The starting design was a 74-residue minibinder that lay against its target, a small ubiquitin-related modifier from Brassiceae, mainly through its first helix.

Target sequence: MSATQEDDKKPVDEGEARIILKVKIVDGYEVIFRMQRSAQLKKLMNAFCDRNFVDFDSIIFLFDGRPLRAEQTPDELDMKDGDEIEAMLNQSGGP

Starting design: SNDEEAKKLVGLLRFQYRSLKQMVARGRHNREFLIKILEFAISILEEVKRLSPKYVEEAAEVVLEIKKTIEKAL

Here is the predicted structure of the unmutated complex.
Amino acid sequence: MSATQEDDKKPVDEGEARIILKVKIVDGYEVIFRMQRSAQLKKLMNAFCDRNFVDFDSIIFLFDGRPLRAEQTPDELDMKDGDEIEAMLNQSGGP
Amino acid sequence: SNDEEAKKLVGLLRFQYRSLKQMVARGRHNREFLIKILEFAISILEEVKRLSPKYVEEAAEVVLEIKKTIEKAL
């Protein structure tokens, strides 16, 4: 038993806490993202907008019909592999 | 199928166009980003051409509107 007090350090190096998420628009176009479950969804949102050259401020992201916030994480929302996020255009103030 | 993928790419072009219009209306755009939007839209049109001639005219119409919008904003 040569374990030190650091042997209680959790092994977090097996790629644990990664998740695959699909981001799709109404017309069926989708992009697949892989991210850590503990990472903020801002990373995914920025990646989607950067990849598709769309303005971040124009987009609302929905999960289960509810708006996502950039600071939320997949862990907080109990997301699963293959879950879908819908990207929609933000139309505030429309008639 | 190639037709379904091309249709999805036309959908992406329309999504990009609507986002572009909102960005320009807000005035939070810059020349470098606008040029990249147009370059990317053209690359999507080329991919539609490779996938499905059926959707080329529809895609080209959207790319034209994107180009017009960018030219007015530059």
């Amino acid at each position: 038993m040569s374990a030190t007090q650091e042997d209680d350090k959790k092994p977090v190096d097996e790629g644990e806490a990664r998740i695959i998420l699909k981001v799709k628009i109404v017309d069926g176009y989708e992009v697949i993202f892989r991210m850590q479950r503990s990472a903020q969804l801002k990373k995914l949102m920025n990646a989607f907008c950067d990849r598709n050259f769309v303005d971040f401020d124009s987009i609302i992201f929905l999960f289960d019909g509810r708006p996502l916030r950039a600071e939320q994480t997949p862990d907080e929302l109990d997301m699963k592999d293959g879950d879908e996020i819908e990207a929609m255009l933000n139309q505030s103030g429309g008639p | 199928s190639n037709d379904e993928e091309a249709k999805k790419l036309v959908g992406l072009l329309r999504f990009q166009y609507r986002s572009l219009k909102q960005m320009v209306a807000r005035g939070r755009h810059n020349r470098e980003f606008l040029i990249k939007i147009l370059e990317f839209a053209i690359s999507i049109l080329e991919e539609v051409k490779r996938l499905s001639p059926k959707y080329v005219e529809e895609a080209a119409e959207v790319v034209l509107e994107i180009k017009k919008t960018i030219e007015k904003a530059l």

Along that helix, binder K8, L9 and L12 rested on target Y29, and F15 occupied a hydrophobic patch including target F48, V54 and I59. Further along, S19, Q22 and R26 made polar contacts around target D55 and S58. From the second helix, F33, K36 and F40 met target F53.

All structures and outcomes here were computed, and none was measured at the bench. Each candidate carried changes to the binder and was compared with the reference, the best design up to that point.

## Candidate 1: Q22H

Q22H, in the first helix, was predicted to be tolerated. Glutamine had hydrogen-bonded to target S58 and the backbone of N90, whereas histidine simply lay against S58 and S92. Binder S19 picked up a hydrogen bond to target S58, perhaps compensating. The reference was unchanged.

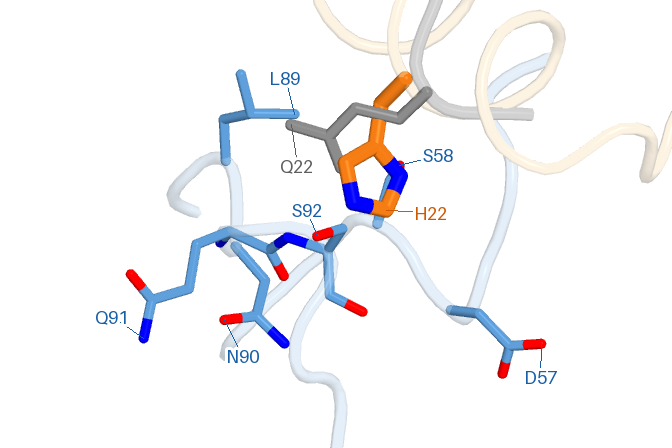
Q22H near target S58, N90 and S92, with the old side chain gray, the new one orange and target residues blue. Each close-up shows one of several predicted models, with close polar atoms joined by dashes; only those that persist from model to model count as bonds in the text.

## Candidate 2: G11K

G11K was expected to hurt and was dropped. The first-helix glycine had only grazed target I25 and D27, while lysine formed a salt bridge with D27. That gain did not explain the result, although exposed salt bridges often contribute little.

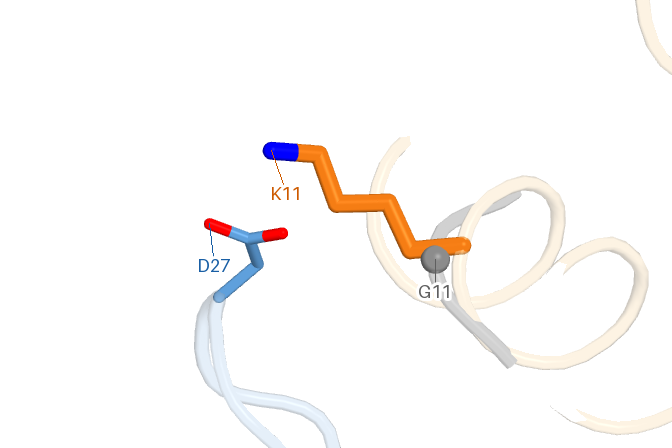
G11K beside target D27.

## Candidate 3: M23Q

M23Q was predicted to be damaging and was not kept. Glutamine touched target D55 as methionine had, but its first-helix neighbour Q22 lost its packing against target S58 and its hydrogen bond to N90. The cost may therefore have been indirect.

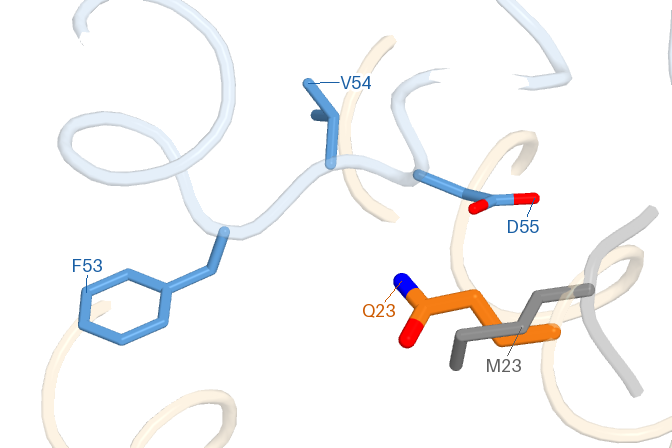
M23Q with target F53, V54 and D55.

## Candidate 4: G11H

G11H was expected to hurt, so glycine stayed. Histidine lay against target D27 and hydrogen-bonded to its backbone, while binder Q22 lost its bond to target N90. Both larger residues had added contacts yet fared worse, suggesting that bulk here disturbed the seating of the helix.

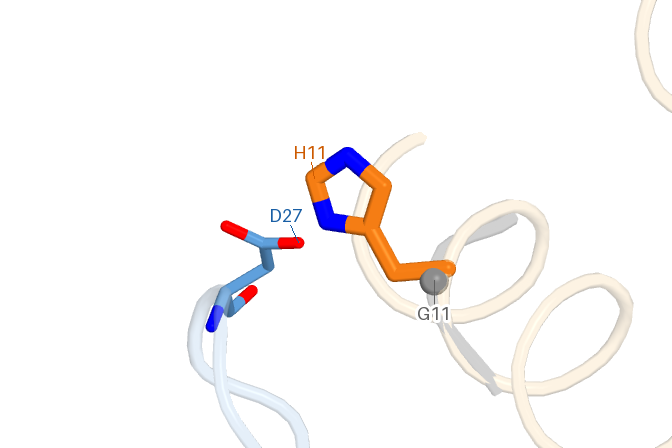
G11H beside target D27.

## Candidate 5: R18G

R18G was predicted to be advantageous and became the reference. Arginine had leaned on target L89 from the first helix, and glycine scarcely reached it. The contacts offered no clear explanation, but a long, charged side chain may have been an awkward neighbour for that leucine.

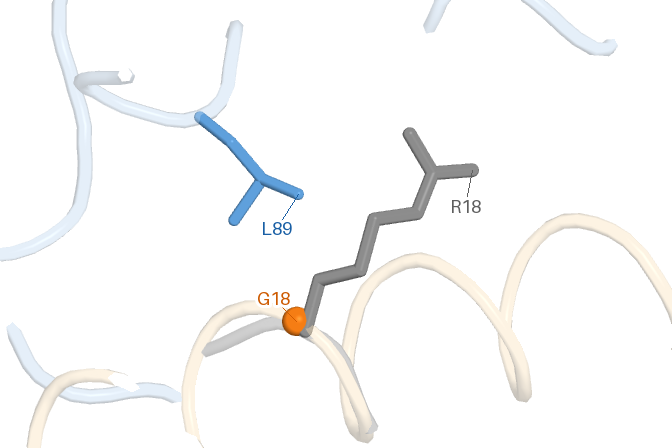
R18G next to target L89.

## Candidate 6: F15L

F15L was expected to help and was carried forward. Leucine kept the contacts with target F48, V54, I59, M88 and L89 but gave up I25 and A87, and binder Q22 now reached target L89. A smaller hydrophobic residue plausibly let the helix settle more comfortably on the patch.

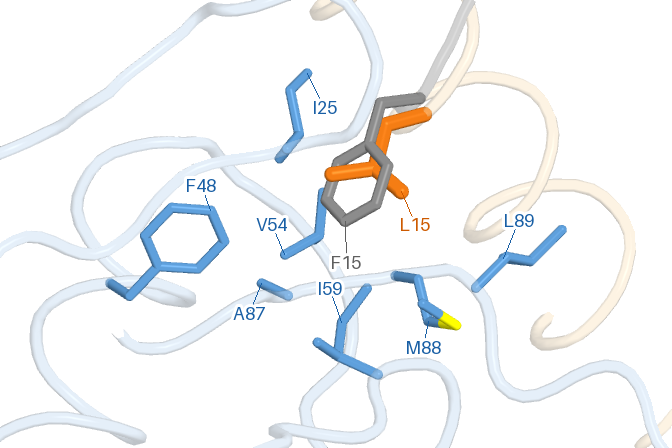
F15L among target I25, F48, V54, I59, A87, M88 and L89.

## Candidate 7: F33W

In the second helix, F33W was predicted to make little difference and was not adopted. Tryptophan rested on target F53 just as phenylalanine had, and binder K7 gained a contact with target D27. The larger ring found no additional partner.

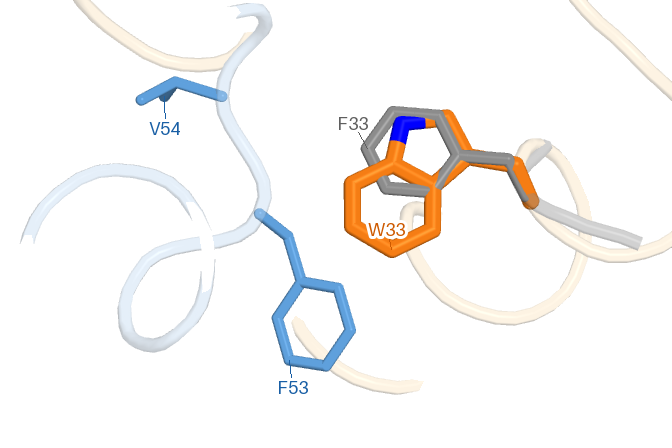
F33W near target F53 and V54.

## Candidate 8: L15E

L15E was predicted to be severely damaging and was discarded. Leucine had sat among target F48, V54, I59, M88 and L89, but with glutamate no reliable binding arrangement emerged. Burying a carboxylate among nonpolar side chains was the likely penalty.

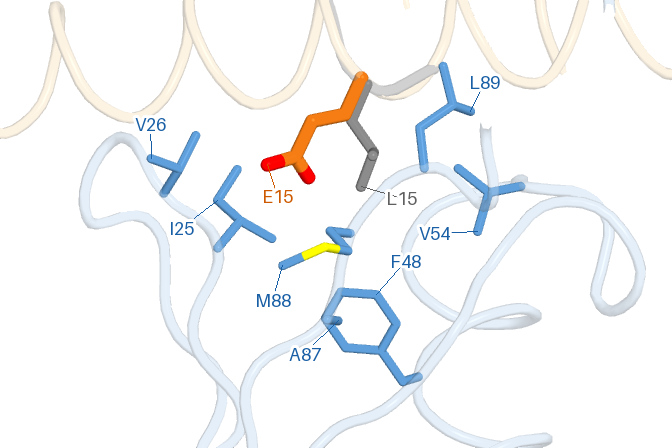
L15E, overlaid on the reference pose, near target F48, V54, M88 and L89.

## Candidate 9: K36F

K36F was expected to hurt greatly, and lysine was retained. It had lain against target F53 from the second helix, whereas the phenylalanine variant could not be placed with confidence. A rigid ring may not have fitted where a flexible, charged chain did.

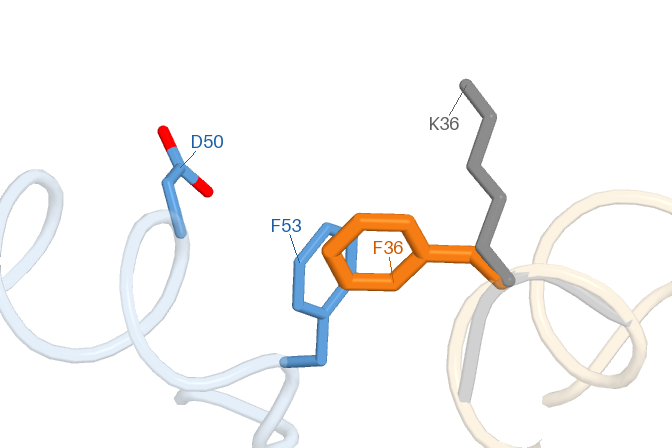
K36F, overlaid on the reference pose, near target D50 and F53.

## Candidate 10: Q16I/F33D

Together, Q16I/F33D were predicted to be advantageous and gave the new reference. In the first helix, isoleucine kept glutamine's contact with target V54 but could not hydrogen-bond to the backbone of N52. In the second, aspartate gave up phenylalanine's contact with target F53. Binder L9 also left target Y29, and L15 left V54. Isoleucine may have suited the nonpolar valine, but neither change was tried alone, so neither could be credited.

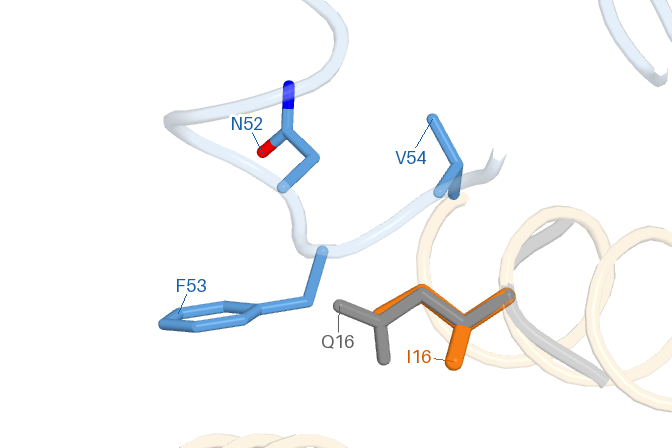
Q16I with target N52, F53 and V54.

## Candidate 11: L12F

L12F was predicted to be highly damaging and was set aside. Phenylalanine retained leucine's contacts with target Y29 and N52 and added I25, but binder I16, a helical turn away, lost target V54. The ring may have wedged the helix away from the surface.

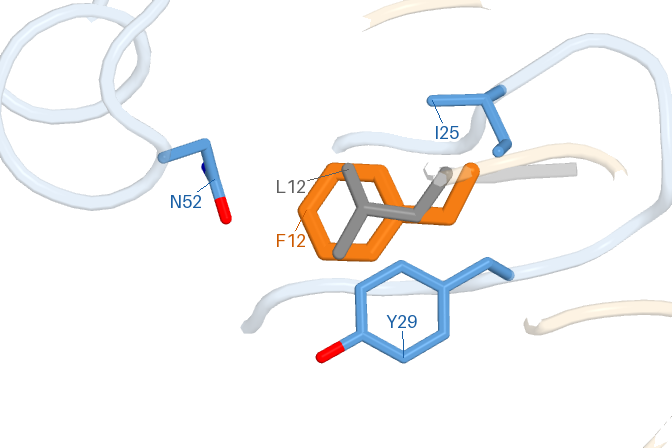
L12F among target I25, Y29 and N52.

## Candidate 12: K21L

K21L was expected to be neutral, leaving the reference in place. The first-helix lysine had only brushed target P95, and leucine found no lasting partner, although binder Q22 regained packing against target S58. The position appeared peripheral.

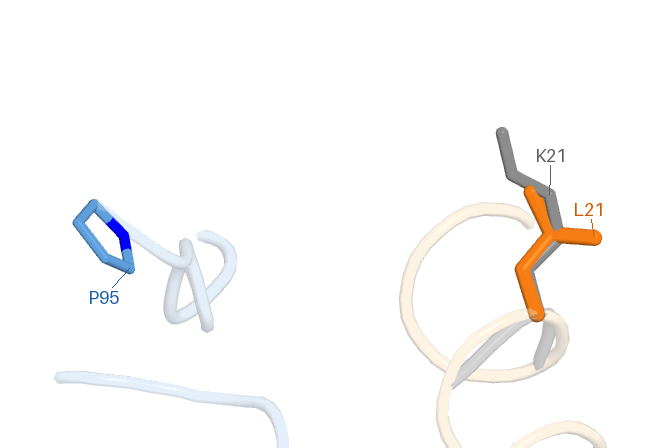
K21L near target P95.

## Candidate 13: M23Y

M23Y was predicted to be tolerated but was not taken forward. Tyrosine lay on target D55 in place of methionine, while binder L15 and Q22 recovered packing against target V54 and S58, respectively. Given the glutamine result, this position seemed to prefer a large, mostly nonpolar side chain.

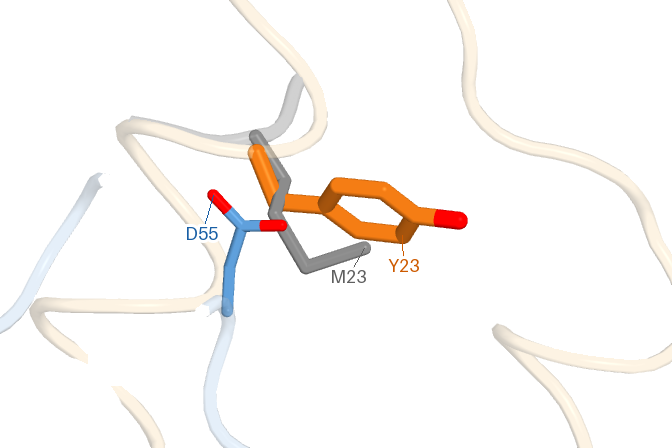
M23Y beside target D55.

## Candidate 14: L12E

L12E was expected to hurt badly and was rejected. Where leucine had nestled against target Y29 and N52, glutamate left the complex without a dependable pose. Together with L12F, this suggested a site sensitive to both charge and size.

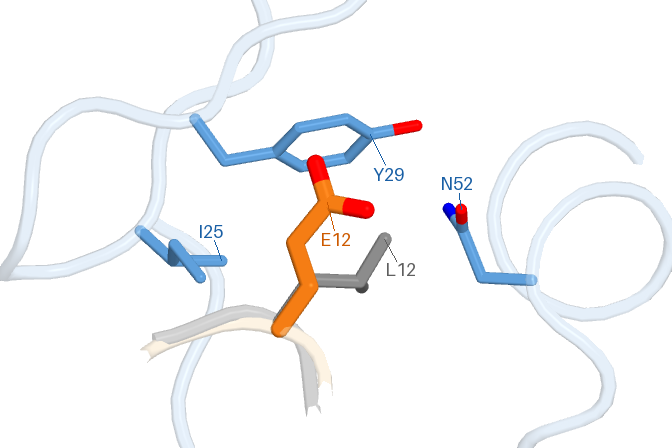
L12E, overlaid on the reference pose, near target I25, Y29 and N52.

## Candidate 15: R26Q

R26Q, late in the first helix, was predicted to be tolerated, and the reference stood. Glutamine lost arginine's salt bridge with target D55 and hydrogen bond to S58. Binder Q22 traded its own bond to S58 for packing, while S19 gained a bond to that serine and L15 regained target V54. These polar contacts appeared replaceable.

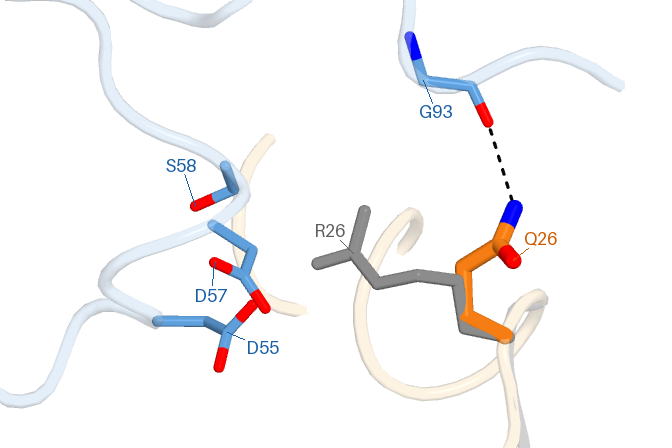
R26Q near target D55, D57 and S58.

## Candidate 16: R28I

R28I was predicted to be strongly damaging and was not retained. Arginine, in a binder loop, had made only glancing contact with target D57, yet isoleucine yielded no trustworthy pose. So slight a contact did not account for this; loop shape or long-range attraction to the acidic surface may have mattered.

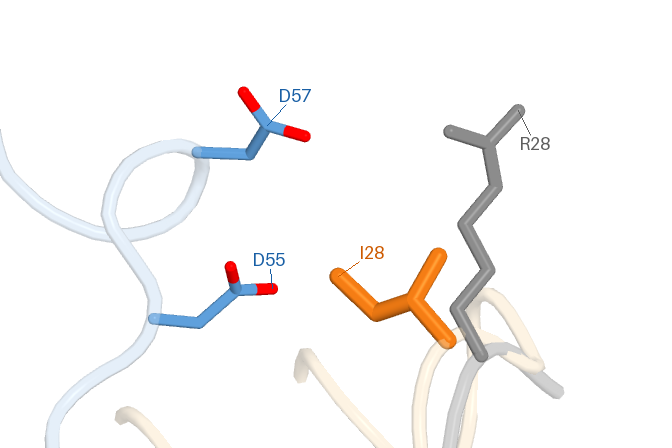
R28I, overlaid on the reference pose, near target D55 and D57.

## Candidate 17: K8M

K8M was expected to have little effect and did not replace the reference. Methionine covered target G28 and Y29 as lysine had, and binder L9 returned to target Y29. The length of this first-helix side chain probably mattered more than its charge.

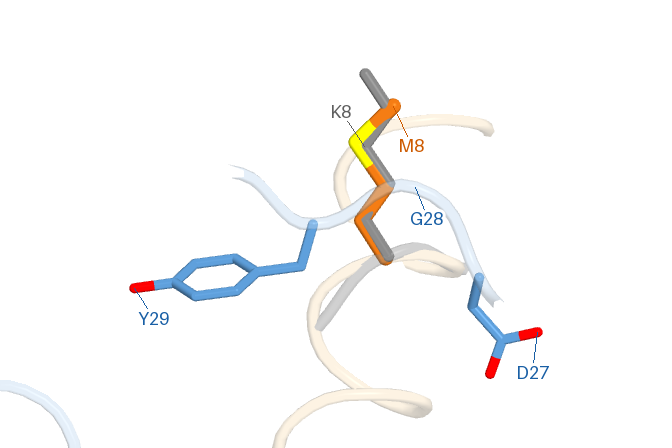
K8M with target D27, G28 and Y29.

## The final design and what the target favored

The best design was candidate 10, carrying F15L/Q16I/R18G/F33D. It was predicted to be far better than the start, with a confidently modelled interface.

Final design: SNDEEAKKLVGLLRLIYGSLKQMVARGRHNREDLIKILEFAISILEEVKRLSPKYVEEAAEVVLEIKKTIEKAL

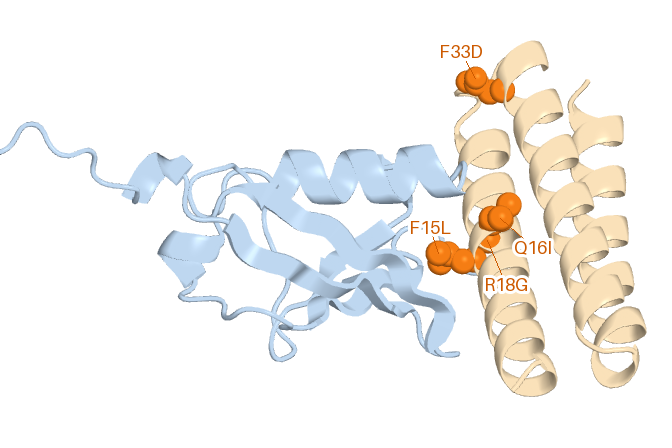
The final complex, with the target pale blue, the binder pale orange and side chains differing from the start as orange spheres.

The predictions favored a helix anchored by medium-sized hydrophobic residues: binder L12 against target Y29 and N52, and L15 against target F48, I59, M88 and L89. Leucine outperformed phenylalanine and, by a wide margin, glutamate at both positions. Binder I16 covered target V54, though its benefit was seen only alongside D33. In the second helix, K36 and F40 met target F53, with lysine much preferred to phenylalanine at 36.

The edges were more forgiving. Binder S19, Q22 and R26 supplied polar contacts around target D55 and S58, but 22 accepted histidine and 26 glutamine. Position 8 took lysine or methionine, and 23 methionine or tyrosine. Glycine was favored at 11 and 18 over the larger residues examined. The predictions argued against bulk or negative charge at the leucine anchors, glutamine at 23, and isoleucine in place of loop R28.